# Mutating a minibinder against a bacterial thioredoxin

The target was a thioredoxin from a Gemmatimonadota bacterium, and the sequence shown may be a single domain of that protein.

Target sequence: MHSGKTLRLRCIFCLTLTSVKLERKKGEGRCDHCSKPVLLDRPIKIVQDDFNETVVNSEIPVLVDFYADWCGPCKMVNPIIDDIAGRKEGELVVIKIDADTAHELMEDMKVTSVPTLLLFKGGEEISRSVGLEPEKIKEMVEHAIT

Starting binder, 76 residues: MELDIEEKRERVQKNIYDIVYRVMKKEKGEVDEDAFLDLFMSVTVRALYAVNRGEIKNDEEIDRFLAETAIKQLRQ

In silico complex, binder last:
């Protein structure tokens, strides 16, 4: 039951870090500053500076994808995490972090290659997938939400 | 004159929508909503990264950075 849980995200329209209540009805999240929709049915790109508020402090599981535009296998991950974000809206949020703008965070998390996917639950990393591992990603997600 | 970090973020927020929209329309001829939001998120992240590191100093540099970043992203 996710009643009363919140997610902290930077609104893409006003760039304010906002709190979104995780409602039972999908698609009803709004920015508390500008009232525009917060779209949780797709992966969300964040700057590394937002990692603690959006990922570590999240009240639901977070799947984090470290990717780079020059990374071919990263593009093969995209349809998998797009599907997860859509199907698991409200149960899990999918976050994408561009490796080219996240060197400090990647060092802190000991991420040395892309794609690397981390599963966070309760403020802690509980599993990770390195490289193109579609079935492992799906298993990580199912384990986190059950 | 160099803007402070908050002024730079304000400039990004003010102009990014129009800049990314015009770049996408010019480069692709039309604006697909899902592709636009994906590009918009990417340009936002790179702009905030550059602002946070002091890599851009004023309104003109911010606007140029937004446009150049959007173009680069579309051409990859």

The site on the target included a largely hydrophobic patch (I12, F13, C14, L15, I44, I46 and V47), the basic residues R10, R42 and K45, and an acidic region (D49, D69, D98 and E104) around T101. The binder's second helix made most of the contacts, with additions from the first and third. All structures and binding effects described here were computed, and none has been tested by experiment.

Mutations always refer to the binder. Each candidate was built from the best design so far, initially the starting binder, and compared with it.

## 1. Q13I and V45A

Predicted binding was much weaker with Q13I and V45A, and the pair was dropped. The binder's Q13 had rested against target C14 and L15, while its V45, on helix 2, lay across target K45, I46 and V47. Alanine may have been too small to cover that surface, but the candidate had no reliable pose, and the two effects could not be separated.

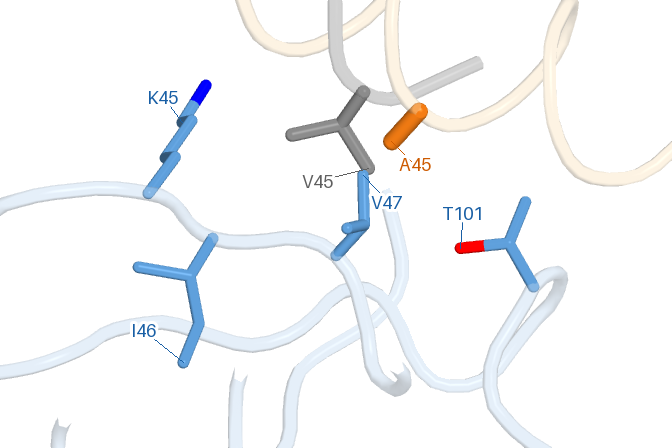
V45A beside target K45, I46, V47 and T101, with the old side chain gray, the new one orange and target residues blue. Each close-up shows one of several predicted models, with close polar atoms joined by dashes; some don't hold up in repeat predictions, and the text doesn't count them.

## 2. L48M and Y49F

The candidate carrying L48M and Y49F, both on helix 2, was far inferior by the score. Methionine kept the leucine's contact with target V47 and also reached R10 and L15. Phenylalanine lay against target T101, as tyrosine had. Losing the hydroxyl or adding a more flexible side chain might have been costly, but the contacts did not explain the decline.

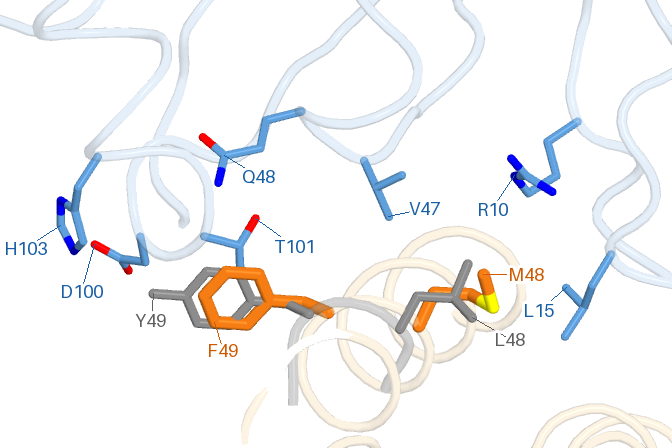
L48M and Y49F with target R10, L15, V47 and T101 among the surrounding residues.

## 3. D34S, L37E, F40W and N52Q

Together, D34S, L37E, F40W and N52Q were expected to hurt binding badly. Serine gave up the salt bridge to target R42, which the new glutamate took over. Tryptophan touched target F13 as well as I12, and glutamine preserved the hydrogen bond to target D49. However, the binder's unchanged M41 lost its packing against target I12 and I44, suggesting that the new charge or bulk nearby had disturbed the hydrophobic fit.

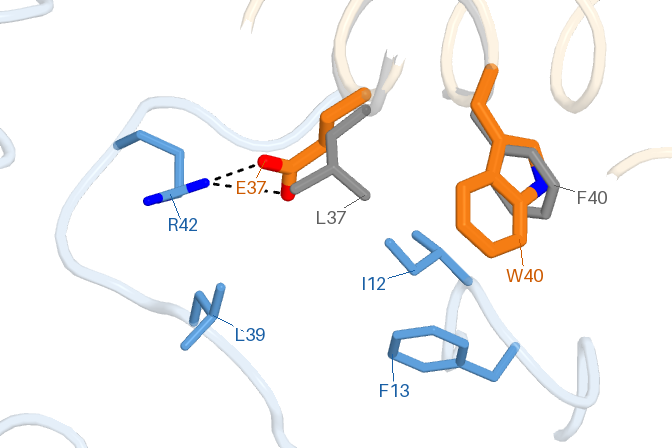
L37E and F40W near target I12, F13, L39 and R42.

## 4. Q13R

Q13R left predicted binding about the same and was not adopted. Arginine, like glutamine, lay against target C14 and L15. Both have a flexible hydrocarbon stem and a polar tip, so the stem may have supplied this helix 1 contact regardless of charge.

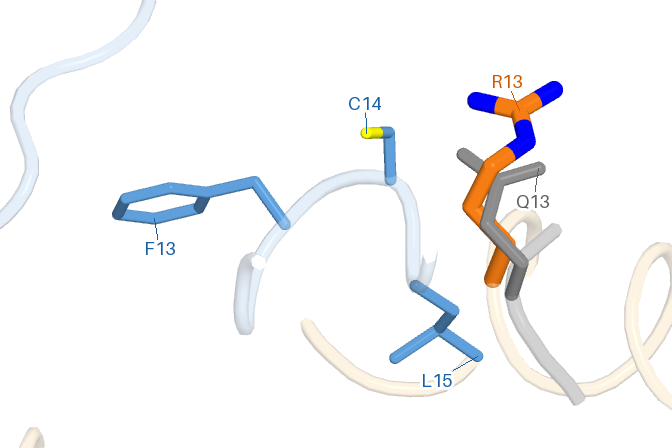
Q13R next to target F13, C14 and L15.

## 5. D38I, F40W, R46N and L48M

Combining D38I, F40W, R46N and L48M made predicted binding far weaker. The binder's D38 had formed a salt bridge with target K45, and its R46 had paired with target D69, D98 and D100. Neutral replacements could not sustain those bridges, while the other mutations altered the side chains facing target I12 and V47. No dependable complex emerged to show which change mattered.

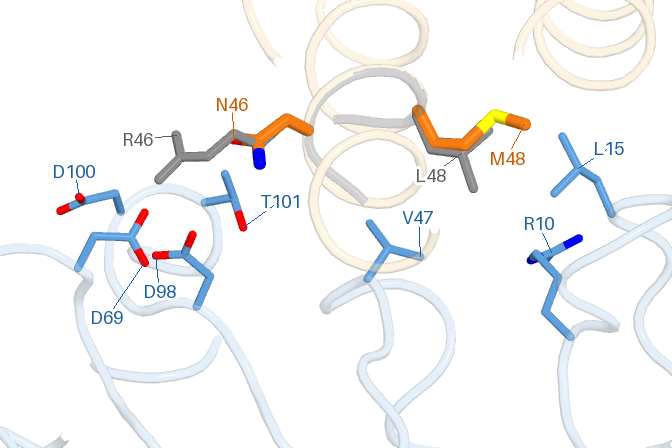
R46N and L48M, with the variant laid onto the earlier design's pose, near target L15, V47, D69, D98 and D100.

## 6. R9K and M41F

By the score, R9K with M41F was markedly inferior. On helix 1, lysine only grazed target L15, just as arginine had. On helix 2, phenylalanine retained the methionine's contacts with target I12 and K45 but lost I44. A rigid ring may have fitted less well than a bendable chain, although M41F was never tried alone.

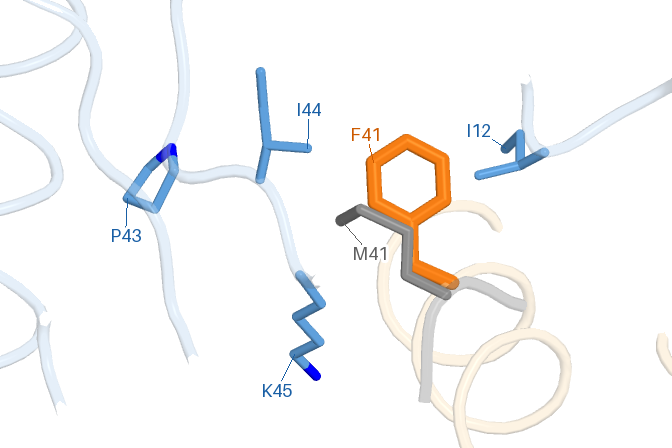
M41F against target I12, P43, I44 and K45.

## 7. V12M, M41F, Y49H and R53M

The set V12M, M41F, Y49H and R53M was expected to hurt severely, and its placement on the target was uncertain. The original side chains at 12, 41 and 49 had packed against target L15, the I12/I44/K45 surface and T101, respectively. Methionine at 53 also removed the charge that had paired with target E104. M41F had now appeared in two poor candidates, which cast suspicion on it without isolating it.

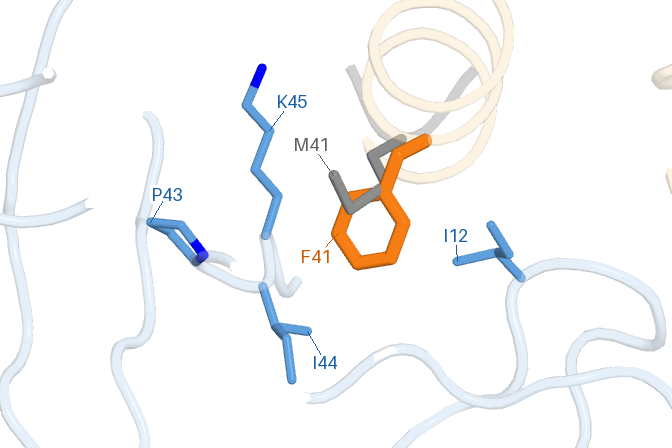
M41F shown with target I12, P43, I44 and K45.

## 8. Q13W and Y49T

With Q13W and Y49T, predicted binding became much weaker. A bulky ring replaced the glutamine beside target C14 and L15, and a short side chain replaced the tyrosine on target T101. Crowding at one end or lost coverage at the other was plausible, but the model offered no trustworthy pose to check.

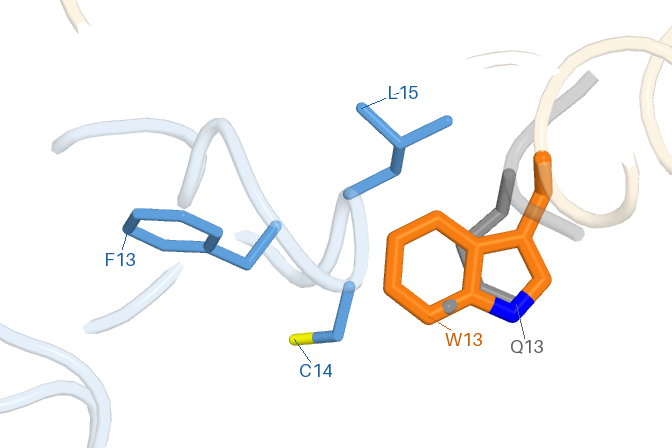
Q13W alongside target F13, C14 and L15.

## 9. F40V and V45H

F40V and V45H produced a candidate that scored as far inferior. Valine shortened the side chain that had reached target I12, while histidine introduced a larger, polar ring where valine had met target K45, I46 and V47. That largely nonpolar surface seemed an awkward partner for histidine, though the docking was too uncertain to confirm it.

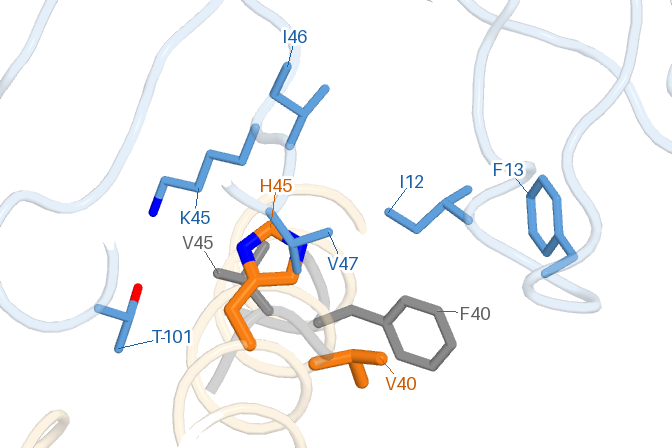
F40V and V45H with target I12, F13, K45, I46 and V47.

## 10. D34M

On its own, D34M made predicted binding much weaker. Methionine still touched target R42 but could not form the aspartate's salt bridge. The binder's L37 gained contact with target F13, while farther away its R46 lost the bridge to target D100 and its Q73 lost the hydrogen bond to target D69. This suggested that the charge pair at the start of the helix 2 interface helped position the whole binder.

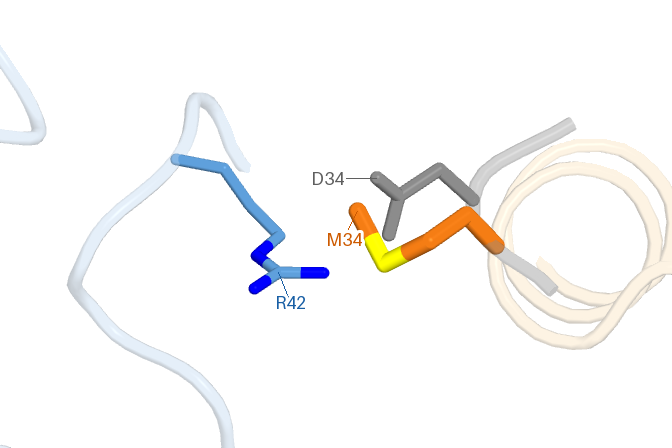
D34M beside target R42.

## 11. Q13L, D34N, V45L and Q76K

Q13L, D34N, V45L and Q76K were together expected to do substantial harm. Asparagine removed the charge facing target R42, echoing candidate 10. The leucines changed the shapes presented to target C14/L15 and K45/I46/V47, and lysine replaced the terminal glutamine on target D69. Without a settled pose, the new contacts remained unknown.

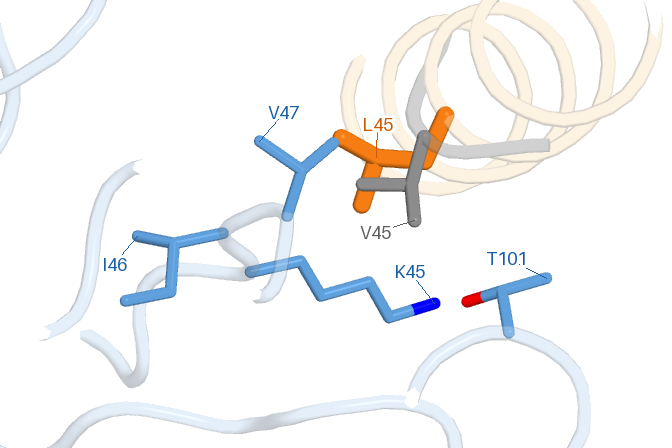
V45L near target K45, I46, V47 and T101.

## 12. R9Y

R9Y gave stronger predicted binding, and this candidate became the best design so far. Arginine had only brushed target L15, whereas tyrosine lightly touched both R10 and L15. Removing a positive charge near target R10 may have helped, as might offering a ring to the leucine, but such faint contacts left the explanation tentative.

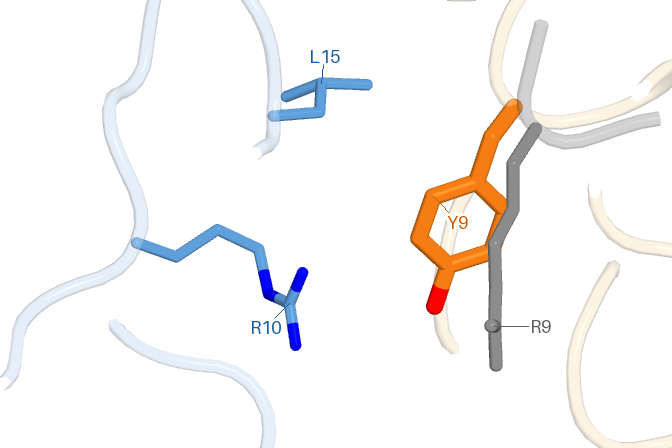
R9Y next to target R10 and L15.

## 13. D38P, F40M, Y49F and Q76K

Adding D38P, F40M, Y49F and Q76K to the R9Y design yielded a greatly inferior score. Proline removed the acidic partner of target K45 and, lacking a backbone amide hydrogen, may have distorted helix 2. The other mutations changed residues that had touched target I12, T101 and D69. The complex could not be modelled with confidence, so proline was only a suspect.

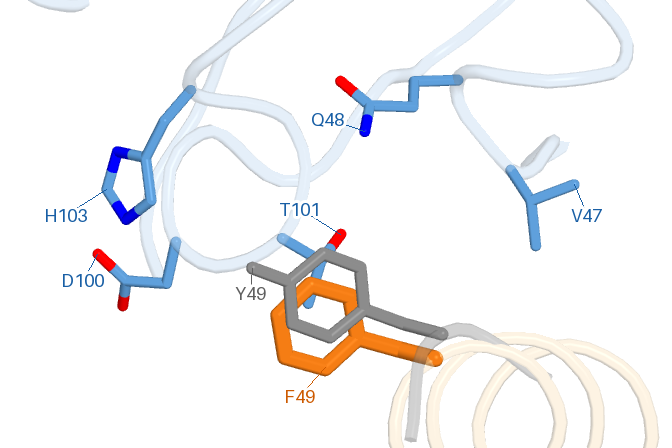
Y49F among target V47, Q48, D100, T101 and H103.

## 14. Y49D

Y49D alone was expected to hurt binding and was set aside. Aspartate maintained the tyrosine's contact with target T101 but brought a negative charge close to the target's own D49. Repulsion and the loss of the broad ring were both reasonable explanations in this sequence background.

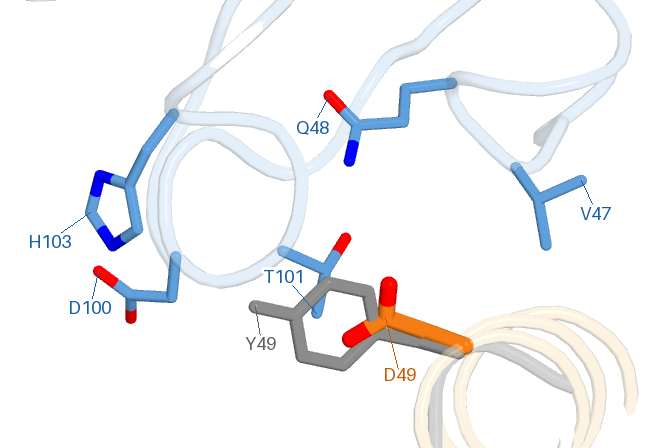
Y49D with target V47, Q48, D100, T101 and H103.

## 15. I16L, R46H, Y49D and Q73K

Predicted binding grew stronger with I16L, R46H, Y49D and Q73K, and all four joined R9Y in the best design so far. Histidine at 46 traded the arginine's salt bridges for a hydrogen bond to target D98, while staying against T101. Lysine at 73, on helix 3, replaced a hydrogen bond to target D69 with salt bridges to D69 and D98. In effect, the positive charge serving this acidic region moved between helices.

Position 16 had no lasting target contact before or after. The binder's Q13 gained a hydrogen bond to the backbone of target F13, and its N52 packed against target D49, although its R53 lost the bridge to target E104. The new aspartate still sat near the target's D49, so the other changes may have outweighed the cost seen in candidate 14. None could be credited individually.

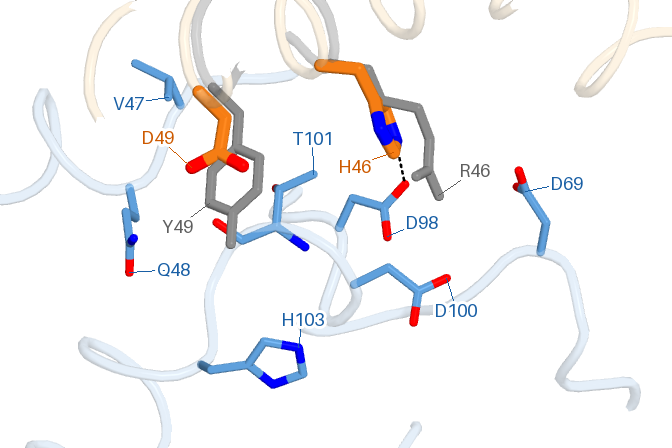
R46H and Y49D near target V47, D69, D98, D100 and T101.

## 16. L37I and F40L

The pair L37I and F40L was superior by the score and was carried forward. Leucine at 37 had only skimmed target I12, L39 and R42, whereas isoleucine packed against I12. Leucine at 40 kept the phenylalanine's contact with that same residue. Elsewhere, the binder's Y17, M41 and V45 gained packing against target F13, I44 and T101, respectively, while its D38 lost a backbone hydrogen bond to target K45. The two aliphatic side chains may have let the helices settle more snugly.

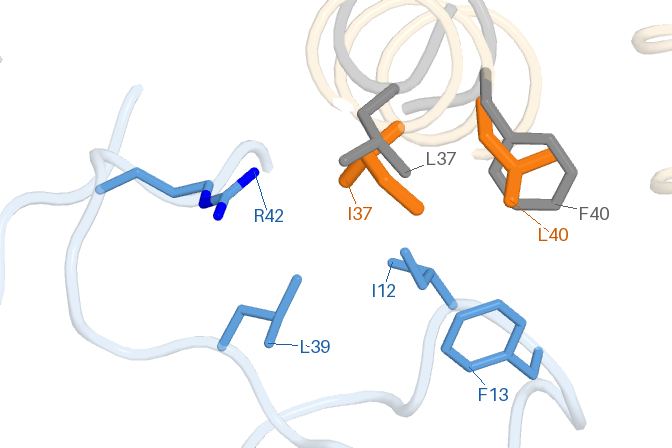
L37I and F40L around target I12, F13, L39 and R42.

## 17. Q13R and K25L

Q13R with K25L was expected neither to help nor to hurt appreciably, so the best design so far stood. Arginine again preserved the packing against target C14 and L15, as in candidate 4. Position 25, also on helix 1, made no persistent target contact as either lysine or leucine.

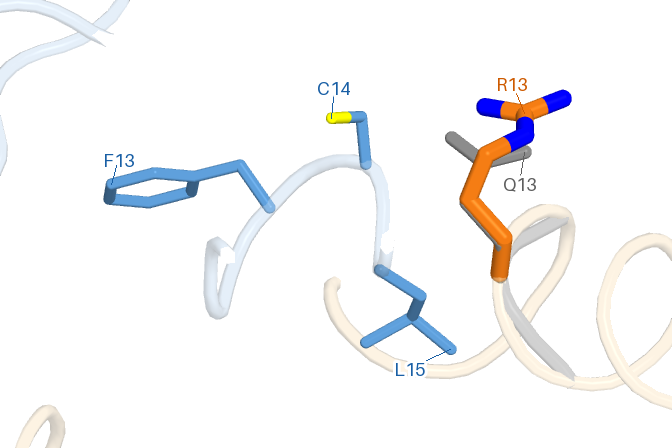
Q13R beside target F13, C14 and L15.

## 18. Q13W, D38Q, L40V and H46K

Much weaker predicted binding followed Q13W, D38Q, L40V and H46K, and the candidate was rejected. Glutamine removed the charge paired with target K45, and lysine replaced the histidine bonded to target D98. Tryptophan beside target C14/L15 and valine opposite target I12 had both appeared in earlier poor candidates. With no credible pose, the loss could not be traced to any one mutation.

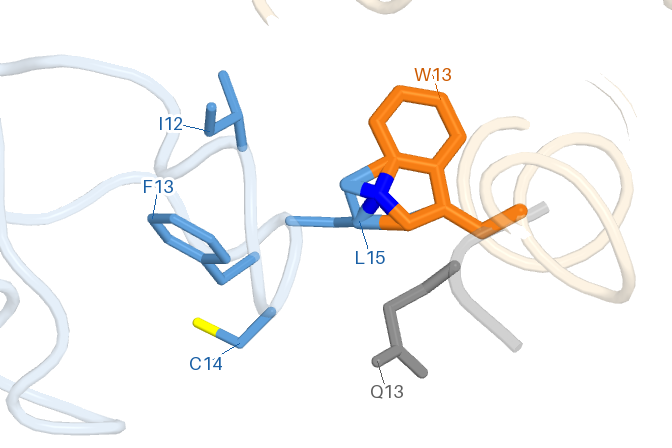
Q13W near target I12, F13, C14 and L15.

## What this target wants from a binder

The best design overall was candidate 16, which carried R9Y, I16L, L37I, F40L, R46H, Y49D and Q73K. Its predicted binding was far stronger than that of the starting binder, and its interface was modelled with confidence.

Final binder: MELDIEEKYERVQKNLYDIVYRVMKKEKGEVDEDAFIDLLMSVTVHALDAVNRGEIKNDEEIDRFLAETAIKKLRQ

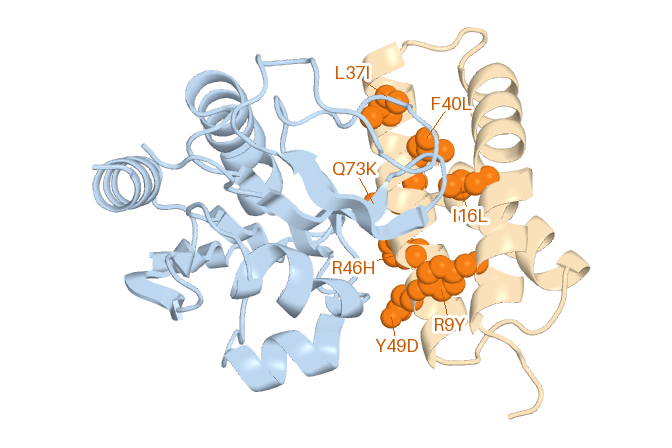
The final complex, with the target pale blue, the binder pale orange and side chains that differ from the start as orange spheres.

The predictions favored medium-sized aliphatic side chains along helix 2: I37, L40 and M41 around target I12, with M41 also reaching I44, and V45 and L48 by target V47. On helix 1, V12 met target L15, Y17 met target F13, and tyrosine was preferred to arginine at 9. Position 13 accepted glutamine or arginine against target C14 and L15.

Around this core, the favored design matched the target's charges. Binder D34 and D38 paired with target R42 and K45, while binder K73 and R53 paired with target D69 and E104, the latter bridge being present again in the final model. Binder S42, H46 and N52 hydrogen-bonded to target K45, D98 and D49, respectively.

The clearest change to avoid was losing the acid at 34. Aspartate at 49 was unfavorable alone and accepted only in combination. The predictions also argued against neutralizing D38, replacing V45, putting phenylalanine at 41, using tryptophan or valine at 40, or making 13 hydrophobic, although those changes were only ever tried alongside other mutations.